Side-chain replacements in a nanobody against a bacterial carrier domain

A phenylalanine on a helix, with aliphatic side chains to one side and a run of acidic ones to the other, was the landmark of this site on the target, a bacterial carrier domain-containing protein. All structures and all effects of sequence changes were inferred from computer predictions, and none was measured.

Target sequence: MNRQEIEDIVLDTVATILKRPLDAGLNSTRSSIVEWDSLKHVEIMFALEDELGTEFSEEELAQLDSVMKIVDVVAARQAA

Starting nanobody: QVQLVESGGGVVQPGRSLRLSCAASGFDYIILAMGWYRQAPGKQRELVARINVILGRINYADSVKGRFTISRDNSKNTMYLQMNSLKPEDTAVYYCAALTLFPDGPLRAHWGQGTQVTVSS

Co-folded model of the target and the binder:
């Protein structure tokens, strides 16, 4: 899976679960989007595990708080 | 403040069983996920089993599927790992981990100090 495919899946999953468009695209962050609260974040991250075939550690579940961070971590794993 | 305390580790012969416990303490938080990790000497820490409390989903590492069972007693904030048919390659320090949410607080990850499991003849 290439980086563009990962970006598309992450953007779609976040927008779908938050039920809003992501005006900042890849620059979208938890801190800038009020609907992206902690429970929604966990829902998003677990959905991404299924969509991307990966598993996030508890530390990653707590710390990957932007679209770009999520994409970077997943892309790095698939290149390895 | 959340504390995770593991128990139940020990030295056992191959083919035997152990049951690990992880008790979570503290106030004013909810647990969103809990899991077991293990680290053998000279190896990276790996996920063994995790409960996604929100979705009610359980994940196992391929190497333990069919042998290990994770469960949780919500009334006691205690998680268990039943380890059957133990093999020498299961030898490791086993860590409990939890993802918590405090009211008006951030998501936080917590780790226990670990319990040793040794499988040798």
């Amino acid at each position: 899976m290439n980086r563009q495919e990962i970006e598309d899946i992450v953007l779609d999953t976040v927008a779908t679960i938050l039920k809003r468009p992501l005006d900042a695209g890849l620059n979208s962050t938890r801190s800038s989007i009020v609907e992206w609260d902690s429970l929604k974040h966990v829902e998003i991250m677990f959905a991404l595990e299924d969509e991307l075939g990966t598993e996030f550690s508890e530390e990653e579940l707590a710390q990957l708080d932007s679209v770009m961070k999520i994409v970077d971590v997943v892309a790095a794993r698939q290149a390895a | 403040q959340v504390q995770l305390v593991e128990s139940g580790g020990g030295v056992v012969q191959p083919g035997r069983s152990l049951r690990l416990s992880c008790a979570a303490s503290g106030f004013d938080y909810i647990i969103l996920a809990m899991g077991w990790y293990r680290q053998a000497p000279g190896k990276q820490r790996e996920l063994v089993a995790r409960i996604n409390v929100i979705l009610g989903r359980i994940n196992y590492a391929d190497s333990v599927k069919g042998r290990f069972t994770i469960s949780r007693d919500n009334s006691k904030n205690t998680m268990y790992l039943q380890m059957n048919s133990l093999k020498p390659e299961d030898t490791a320090v086993y860590y409990c981990a939890a993802l918590t949410l405090f009211p008006d607080g951030p998501l936080r990850a917590h780790w226990g100090q670990g319990t040793q499991v040794t499988v040798s003849s």

Numbering ran sequentially along each chain, not by an antibody scheme. At the start, the binder's CDR2 loop set Asn52 and Leu55 against target Phe46, while its Arg50 and Arg57 formed salt bridges with target Glu49 and Asp50. CDR3 reached from target Ser38 across to Glu58 and Ala62. Every replacement was in the binder, and each variant was built on and compared with the baseline, the best design up to that point.

Variant 1. Leu32→Phe + Asn59→Gly lowered predicted affinity. Binder Leu32 had rested on target Val42, and Asn59 had only grazed target Glu55. The variant could not be placed reliably on the target, so its contacts were unknown. A ring too bulky for the space beside Val42, or a CDR2 loosened by glycine, might have been responsible. Neither replacement was kept.

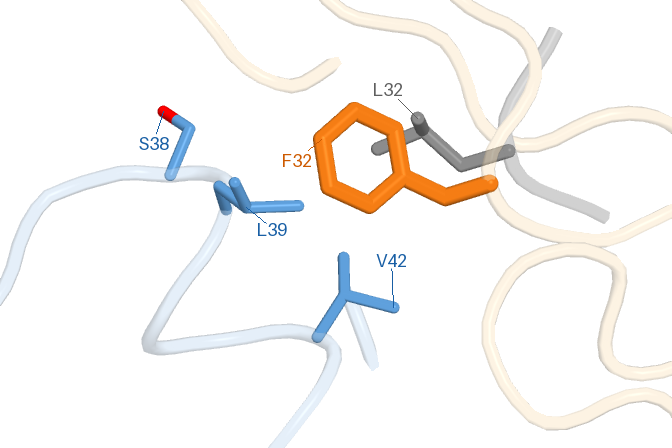
Leu32→Phe beside target Ser38, Leu39 and Val42, with the old side chain gray, the new one orange and target residues blue. The close-ups each come from a single predicted structure, whose polar contacts are dashed; some don't hold up in repeat predictions, and the text doesn't count them.

Variant 2. Ala33→Val + Gly35→Asp + Asn59→Arg + Ala98→Lys left the modelled interaction about as strong as before. Binder Val33 reached target Phe46 and Arg59 formed a salt bridge with target Glu55, but Asp35 brought a negative charge against target Glu58, which Lys98 hardly approached. Repulsion between the carboxylates may have cancelled the gains. The starting design remained the baseline.

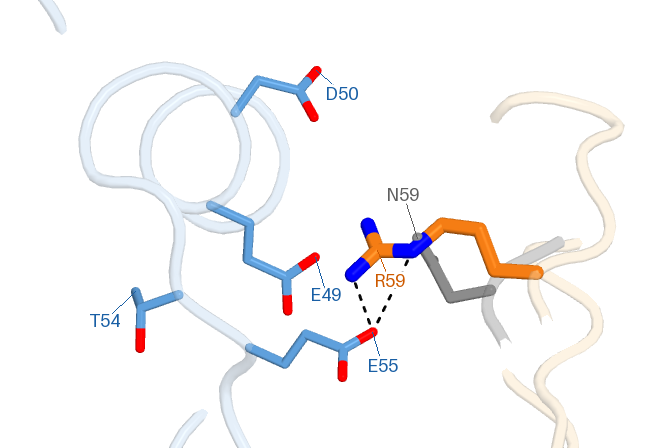
Asn59→Arg with target Glu49, Asp50, Thr54 and Glu55.

Variant 3. With Ala33→Val + Ile54→Ala + Leu101→Thr + Leu107→Ile, predicted affinity was essentially unchanged. Binder Val33 met target Val42 and Phe46, while Thr101 gained a hydrogen bond to target Ser38 and gave up Leu39. Binder Ile107 exchanged target Val42 for Arg30, and Leu55 moved from target Phe46 to Glu43. Contacts seemed mostly to have been traded, and the baseline stayed.

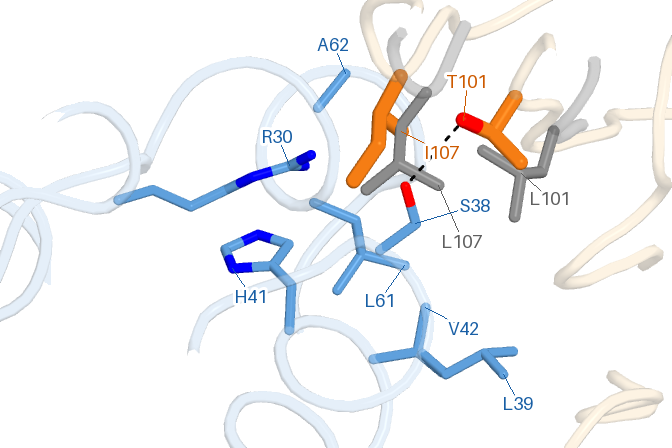
Leu107→Ile + Leu101→Thr among target Arg30, Ser38, Leu39, His41, Val42 and Ala62.

Variant 4. Leu32→Arg + Arg50→Gly + Leu55→Thr + Ala98→Tyr weakened the modelled interaction and was discarded. No dependable binding geometry emerged. Binder Arg50 had held both target Glu49 and the backbone of Phe56, which glycine has no side chain to reach, and the two leucines had covered target Val42 and Phe46. Any of these losses could have mattered.

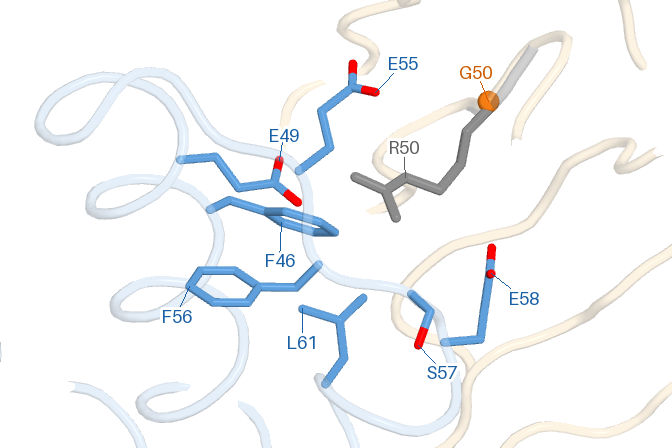
Arg50→Gly, laid onto the earlier design's pose, with target Phe46, Glu49 and Phe56.

Variant 5. Ala109→Gly raised predicted affinity and became the baseline. The alanine, in CDR3, had pressed against target Glu58 and Glu59, whereas glycine only skimmed them. Binder framework residues Tyr37 and Trp111 now reached target Ser57, and Ile54 met target Val42. Removing one methyl group probably let the nanobody settle closer, giving up a local contact for a better fit overall.

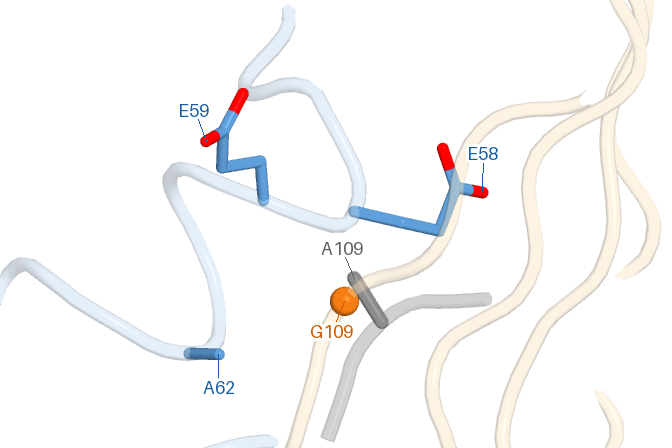
Ala109→Gly facing target Glu58, Glu59 and Ala62.

Variant 6. After Ile54→Glu + Arg57→Asn + Leu101→Tyr + Gly109→Ser, the modelled interaction was much weaker, and the baseline stood. The complex was too uncertain to read. Asparagine could not replace the salt bridge from binder Arg57 to target Asp50, glutamate put a charge where Ile54 had touched nonpolar target Val42, and serine restored bulk at position 109. Each was a plausible cost.

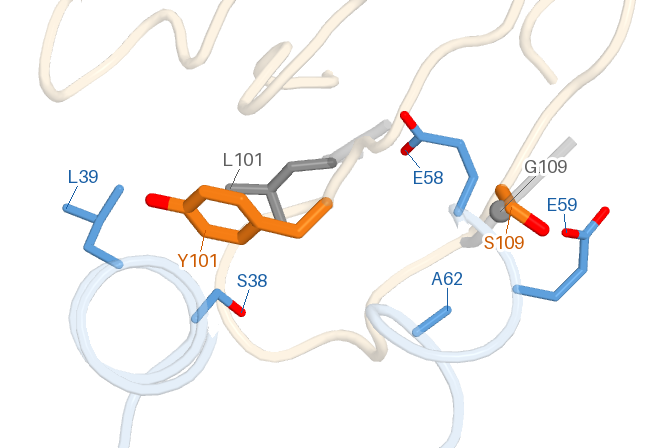
Gly109→Ser + Leu101→Tyr with target Ser38, Leu39, Glu58, Glu59 and Ala62.

Variant 7. Ile30→Arg + Ala33→Val + Phe102→Tyr + Arg108→Ser strengthened the modelled interaction, and all four were carried forward. In CDR1, Val33 lay against target Phe46 and Glu58, which alanine had scarcely reached. The backbone of binder Gly35 gained a hydrogen bond to Glu58, although Leu107 left target Val42. The other three replaced positions had little or no contact. Valine offered the most visible explanation, but it had brought no net gain in variants 2 and 3, and its share could not be separated.

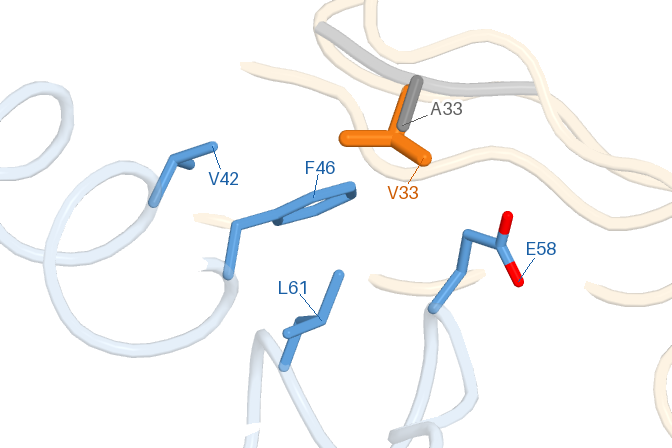
Ala33→Val with target Val42, Phe46, Glu58 and Leu61.

Variant 8. Tyr29→Phe + Thr100→Val gave higher predicted affinity and a new baseline. Each replacement removed a hydroxyl while roughly preserving shape, one in CDR1 and one in CDR3. Neither position touched the target consistently before or after, so the contacts did not explain the result.

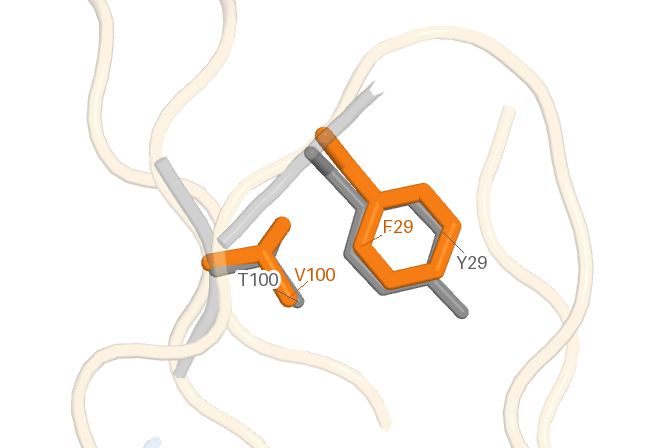
Tyr29→Phe + Thr100→Val, with no target residue near enough to draw.

Variant 9. For Met34→Glu + Asn52→Leu + Leu55→Ser + Leu107→Ile, predicted affinity was lower. Binder Leu52 stayed on target Phe46, but Ser55 and Arg57 came away from that ring. Where binder Leu107 had spanned target Ser38, His41 and Ala62, isoleucine kept only Ala62. Position 34 remained at the margin. Thinner packing by both CDR2 and CDR3 was a likely cause, and the set was dropped.

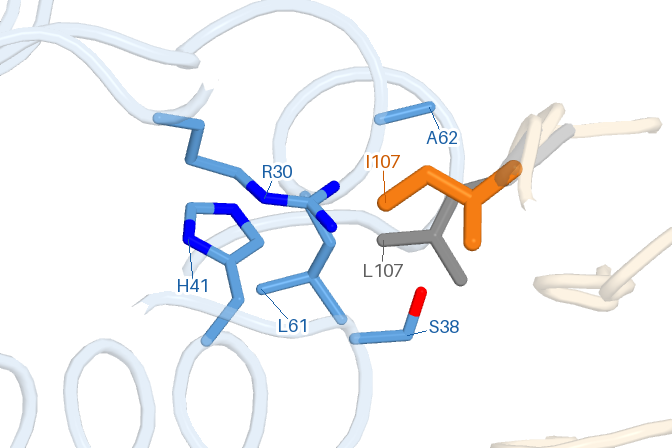
Leu107→Ile with target Arg30, Ser38, His41, Leu61 and Ala62.

Variant 10. Asn52→Leu + Gly109→Ala made the modelled interaction weaker and was not retained. The restored methyl again met target Glu58 and Glu59, and Leu52 kept target Phe46. Elsewhere, binder Val33, Leu47 and Arg57 lost their respective contacts with target Leu61, Glu55 and Phe46. This fitted the idea that alanine propped the surfaces apart, though the leucine could also have contributed.

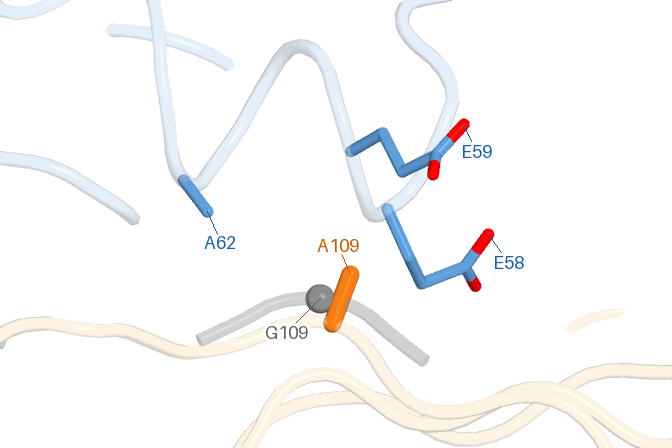
Gly109→Ala beside target Glu58, Glu59 and Ala62.

Variant 11. Asn52→Leu + Ile54→Val made no appreciable difference to predicted affinity, so the baseline held. Leu52 again sat on target Phe46, while binder Val33 lost target Leu61 and Arg57 left the ring. This time binder Val54 and Leu55 both picked up target Val42, and that added nonpolar contact may have offset the losses.

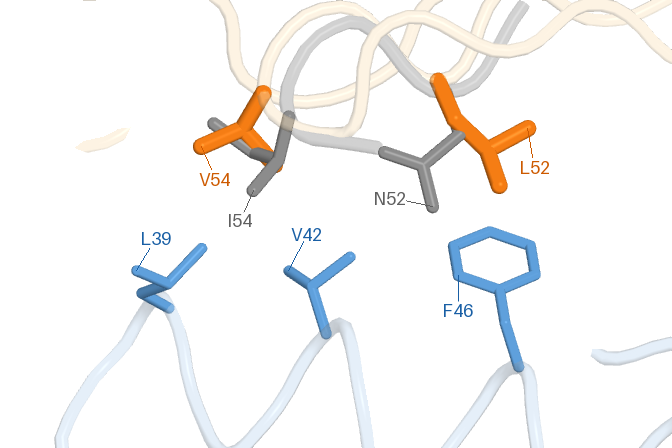
Ile54→Val + Asn52→Leu with target Leu39, Val42 and Phe46.

Variant 12. With Arg57→Met + Gly109→Arg, predicted affinity fell sharply, and the pair was rejected. No trustworthy arrangement of the complex was found. Methionine might have imitated the packing of binder Arg57 on target Phe46, but not its salt bridge to Asp50. Arginine at 109 matched the nearby target glutamates in charge, yet was probably too large for the gap.

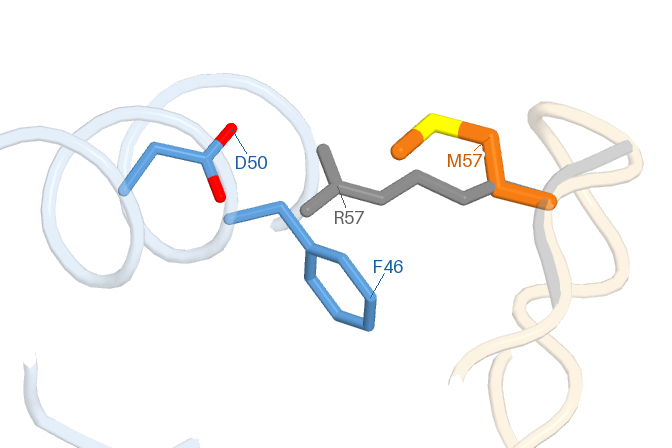
Arg57→Met, laid onto the earlier design's pose, with target Phe46 and Asp50.

Variant 13. With Leu55→Asp + Leu101→Thr, the modelled interaction got stronger, and both entered the baseline. Binder Asp55 gave up target Phe46, but Thr101 turned simple packing on target Ser38 into a hydrogen bond. The backbone of binder Gly105 also bonded to target Arg30 and Ser38, and Leu107 reached that same arginine. A small hydroxyl side chain may have let CDR3 close onto this polar patch, although it had yielded no net gain among the replacements of variant 3.

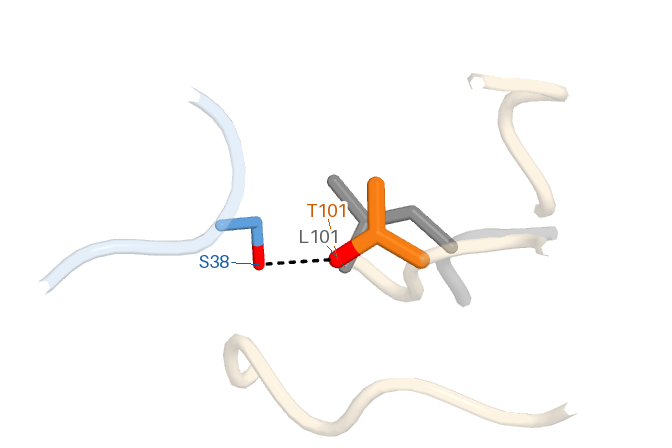
Leu101→Thr next to target Ser38.

Variant 14. Asn52→Gly lowered predicted affinity, and asparagine was kept. The position no longer touched target Phe46, and the losses spread: binder Val33 left target Leu61, Ile54 left target Val42, and Gly105 lost its hydrogen bond to target Ser38. The asparagine apparently helped seat the binder, perhaps also by restraining CDR2 more than flexible glycine could.

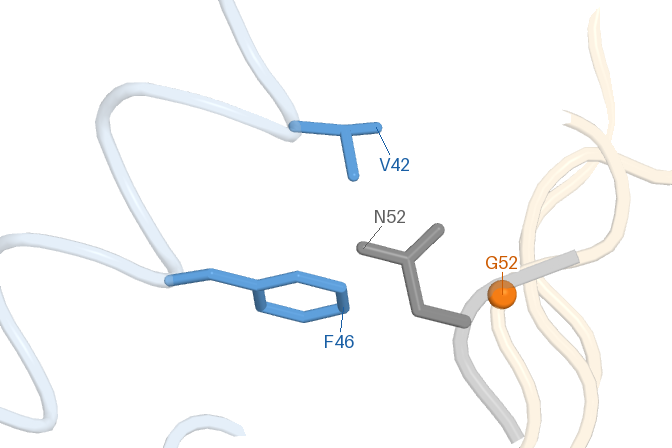
Asn52→Gly with target Val42 and Phe46.

Variant 15. Asn52→Trp + Leu99→Trp produced a far weaker modelled interaction and was set aside. Binder Trp52 spread over target Val42, Glu43 and Phe46, while Trp99 kept target Leu61 but exchanged Glu58 and Ala62 for Phe46. The nanobody shifted, and its Val33 and Gly35 lost hold of target Glu58. The two large rings seemed to have displaced it, and new contacts, including a salt bridge from Arg57 to target Glu43, did not compensate.

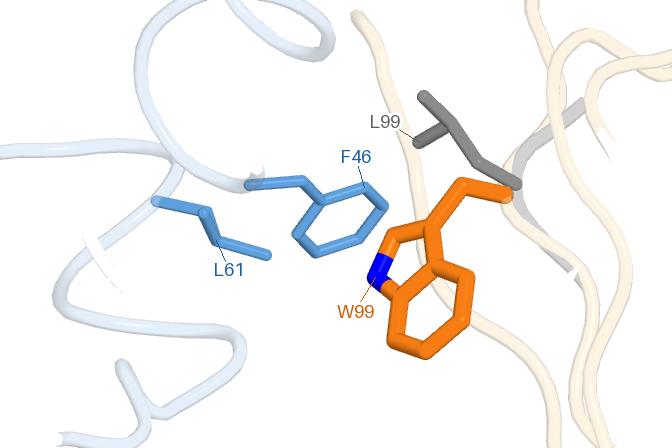
Leu99→Trp, with the old binder laid onto the new pose, beside target Phe46 and Leu61.

Variant 16. Ser108→Thr + Gly109→Ser reduced predicted affinity, leaving the baseline in place. Position 108 still only brushed target Ala62. Binder Ser109 leaned on target Glu58 and Glu59, while Trp111 lost both its packing on target Ser57 and its hydrogen bond to Glu59. Even a small polar side chain at 109 appeared to hold the framework away.

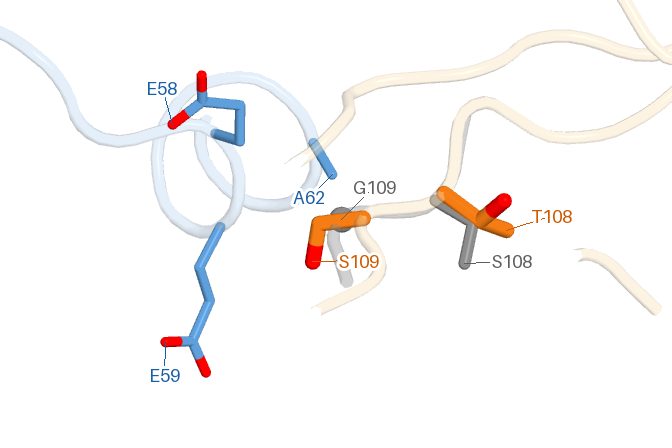
Gly109→Ser + Ser108→Thr with target Glu58, Glu59 and Ala62.

Variant 17. Following Leu107→Met + Gly109→Ala, the modelled interaction got weaker, and neither was adopted. Methionine preserved the leucine's contacts with target Arg30, Ser38, His41 and Ala62. Alanine returned to target Glu58 and Glu59, binder Gly35 lost its bond to Glu58, and Tyr37 and Trp111 came off target Ser57. This largely reversed variant 5, making alanine the likelier cause.

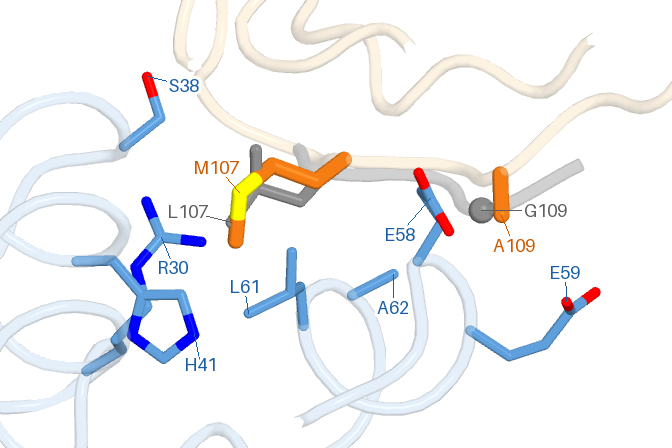
Leu107→Met + Gly109→Ala with target Arg30, Ser38, His41, Glu58, Glu59 and Ala62.

Variant 18. Arg57→Ala + Gly105→Tyr gave much lower predicted affinity and was discarded. Neither new residue engaged the target, so the salt bridge to target Asp50 and the backbone hydrogen bonds to target Arg30 and Ser38 disappeared together. The binder moved, and its Arg50 and Gly35 lost their bonds to target Phe56 and Glu58. Tyrosine may have disfavored a loop shape that glycine allowed, but the two effects could not be separated.

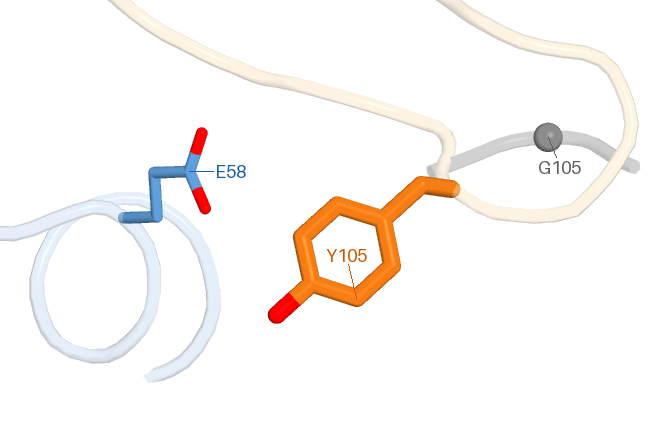
Gly105→Tyr, with the old binder laid onto the new pose and target Glu58 drawn.

Variant 19. Asn52→Leu on its own weakened the modelled interaction, and the baseline was retained. Leucine still covered target Phe46, yet binder Val33 lost target Leu61, Gly35 its bond to target Glu58, and Ile54 its contact with target Val42. A more hydrophobic neighbor for the ring seemed to disturb the surrounding fit, a cost that Ile54→Val may have masked in variant 11.

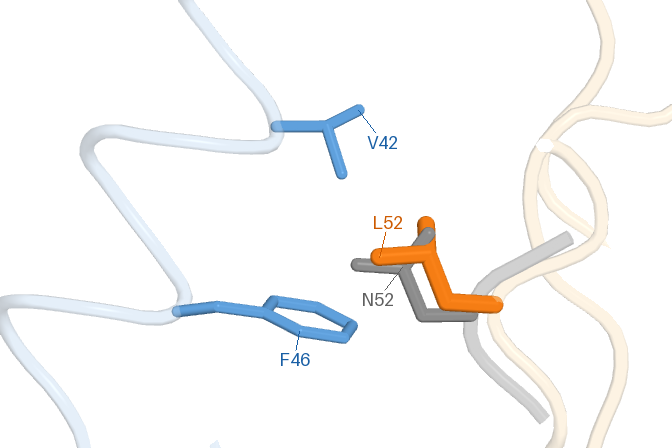
Asn52→Leu beside target Val42 and Phe46.

The best design was variant 13, which carried Tyr29→Phe + Ile30→Arg + Ala33→Val + Leu55→Asp + Thr100→Val + Leu101→Thr + Phe102→Tyr + Arg108→Ser + Ala109→Gly. Its predicted affinity was far higher than that of the start, and its interface was modelled with moderate confidence.

Final nanobody: QVQLVESGGGVVQPGRSLRLSCAASGFDFRILVMGWYRQAPGKQRELVARINVIDGRINYADSVKGRFTISRDNSKNTMYLQMNSLKPEDTAVYYCAALVTYPDGPLSGHWGQGTQVTVSS

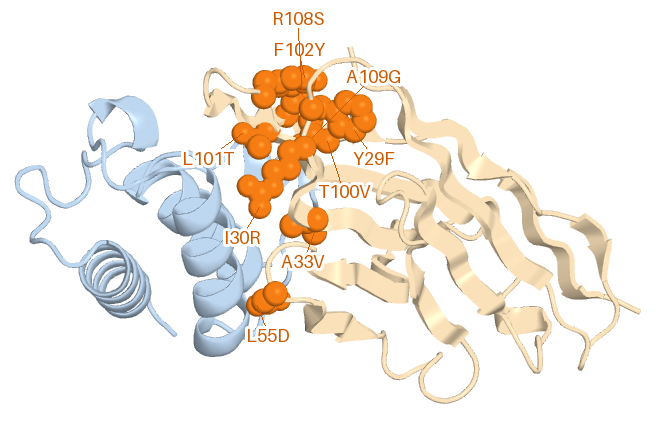
The whole final complex, with the target pale blue, the binder pale orange and side chains that differ from the start as orange spheres.

Against this target, the predictions favored moderately sized side chains over the nonpolar patch of Leu39, Val42, Phe46 and Leu61. The binder supplied Leu32, Val33, Ile54 and Leu99, together with Asn52, which outperformed both glycine and leucine in single replacements. At the acidic edge, the favored designs kept binder Arg50 and Arg57 paired with target Glu49 and Asp50. Every variant lacking either had lower predicted affinity, though always alongside other replacements. Near target Arg30 and Ser38, the preferred binder combination was a small hydroxyl side chain at 101, glycine at 105 and leucine at 107.

Around target Ser57, Glu58 and Glu59, the predictions favored leaving room. Glycine at binder position 109 appeared to let Tyr37 and Trp111 approach, while Gly35 offered a backbone hydrogen bond. The changes to avoid in the binder were adding a side chain at 109, placing tryptophans at 52 and 99 together, removing the salt-bridging arginines and, more tentatively, setting an acidic residue against target Glu58.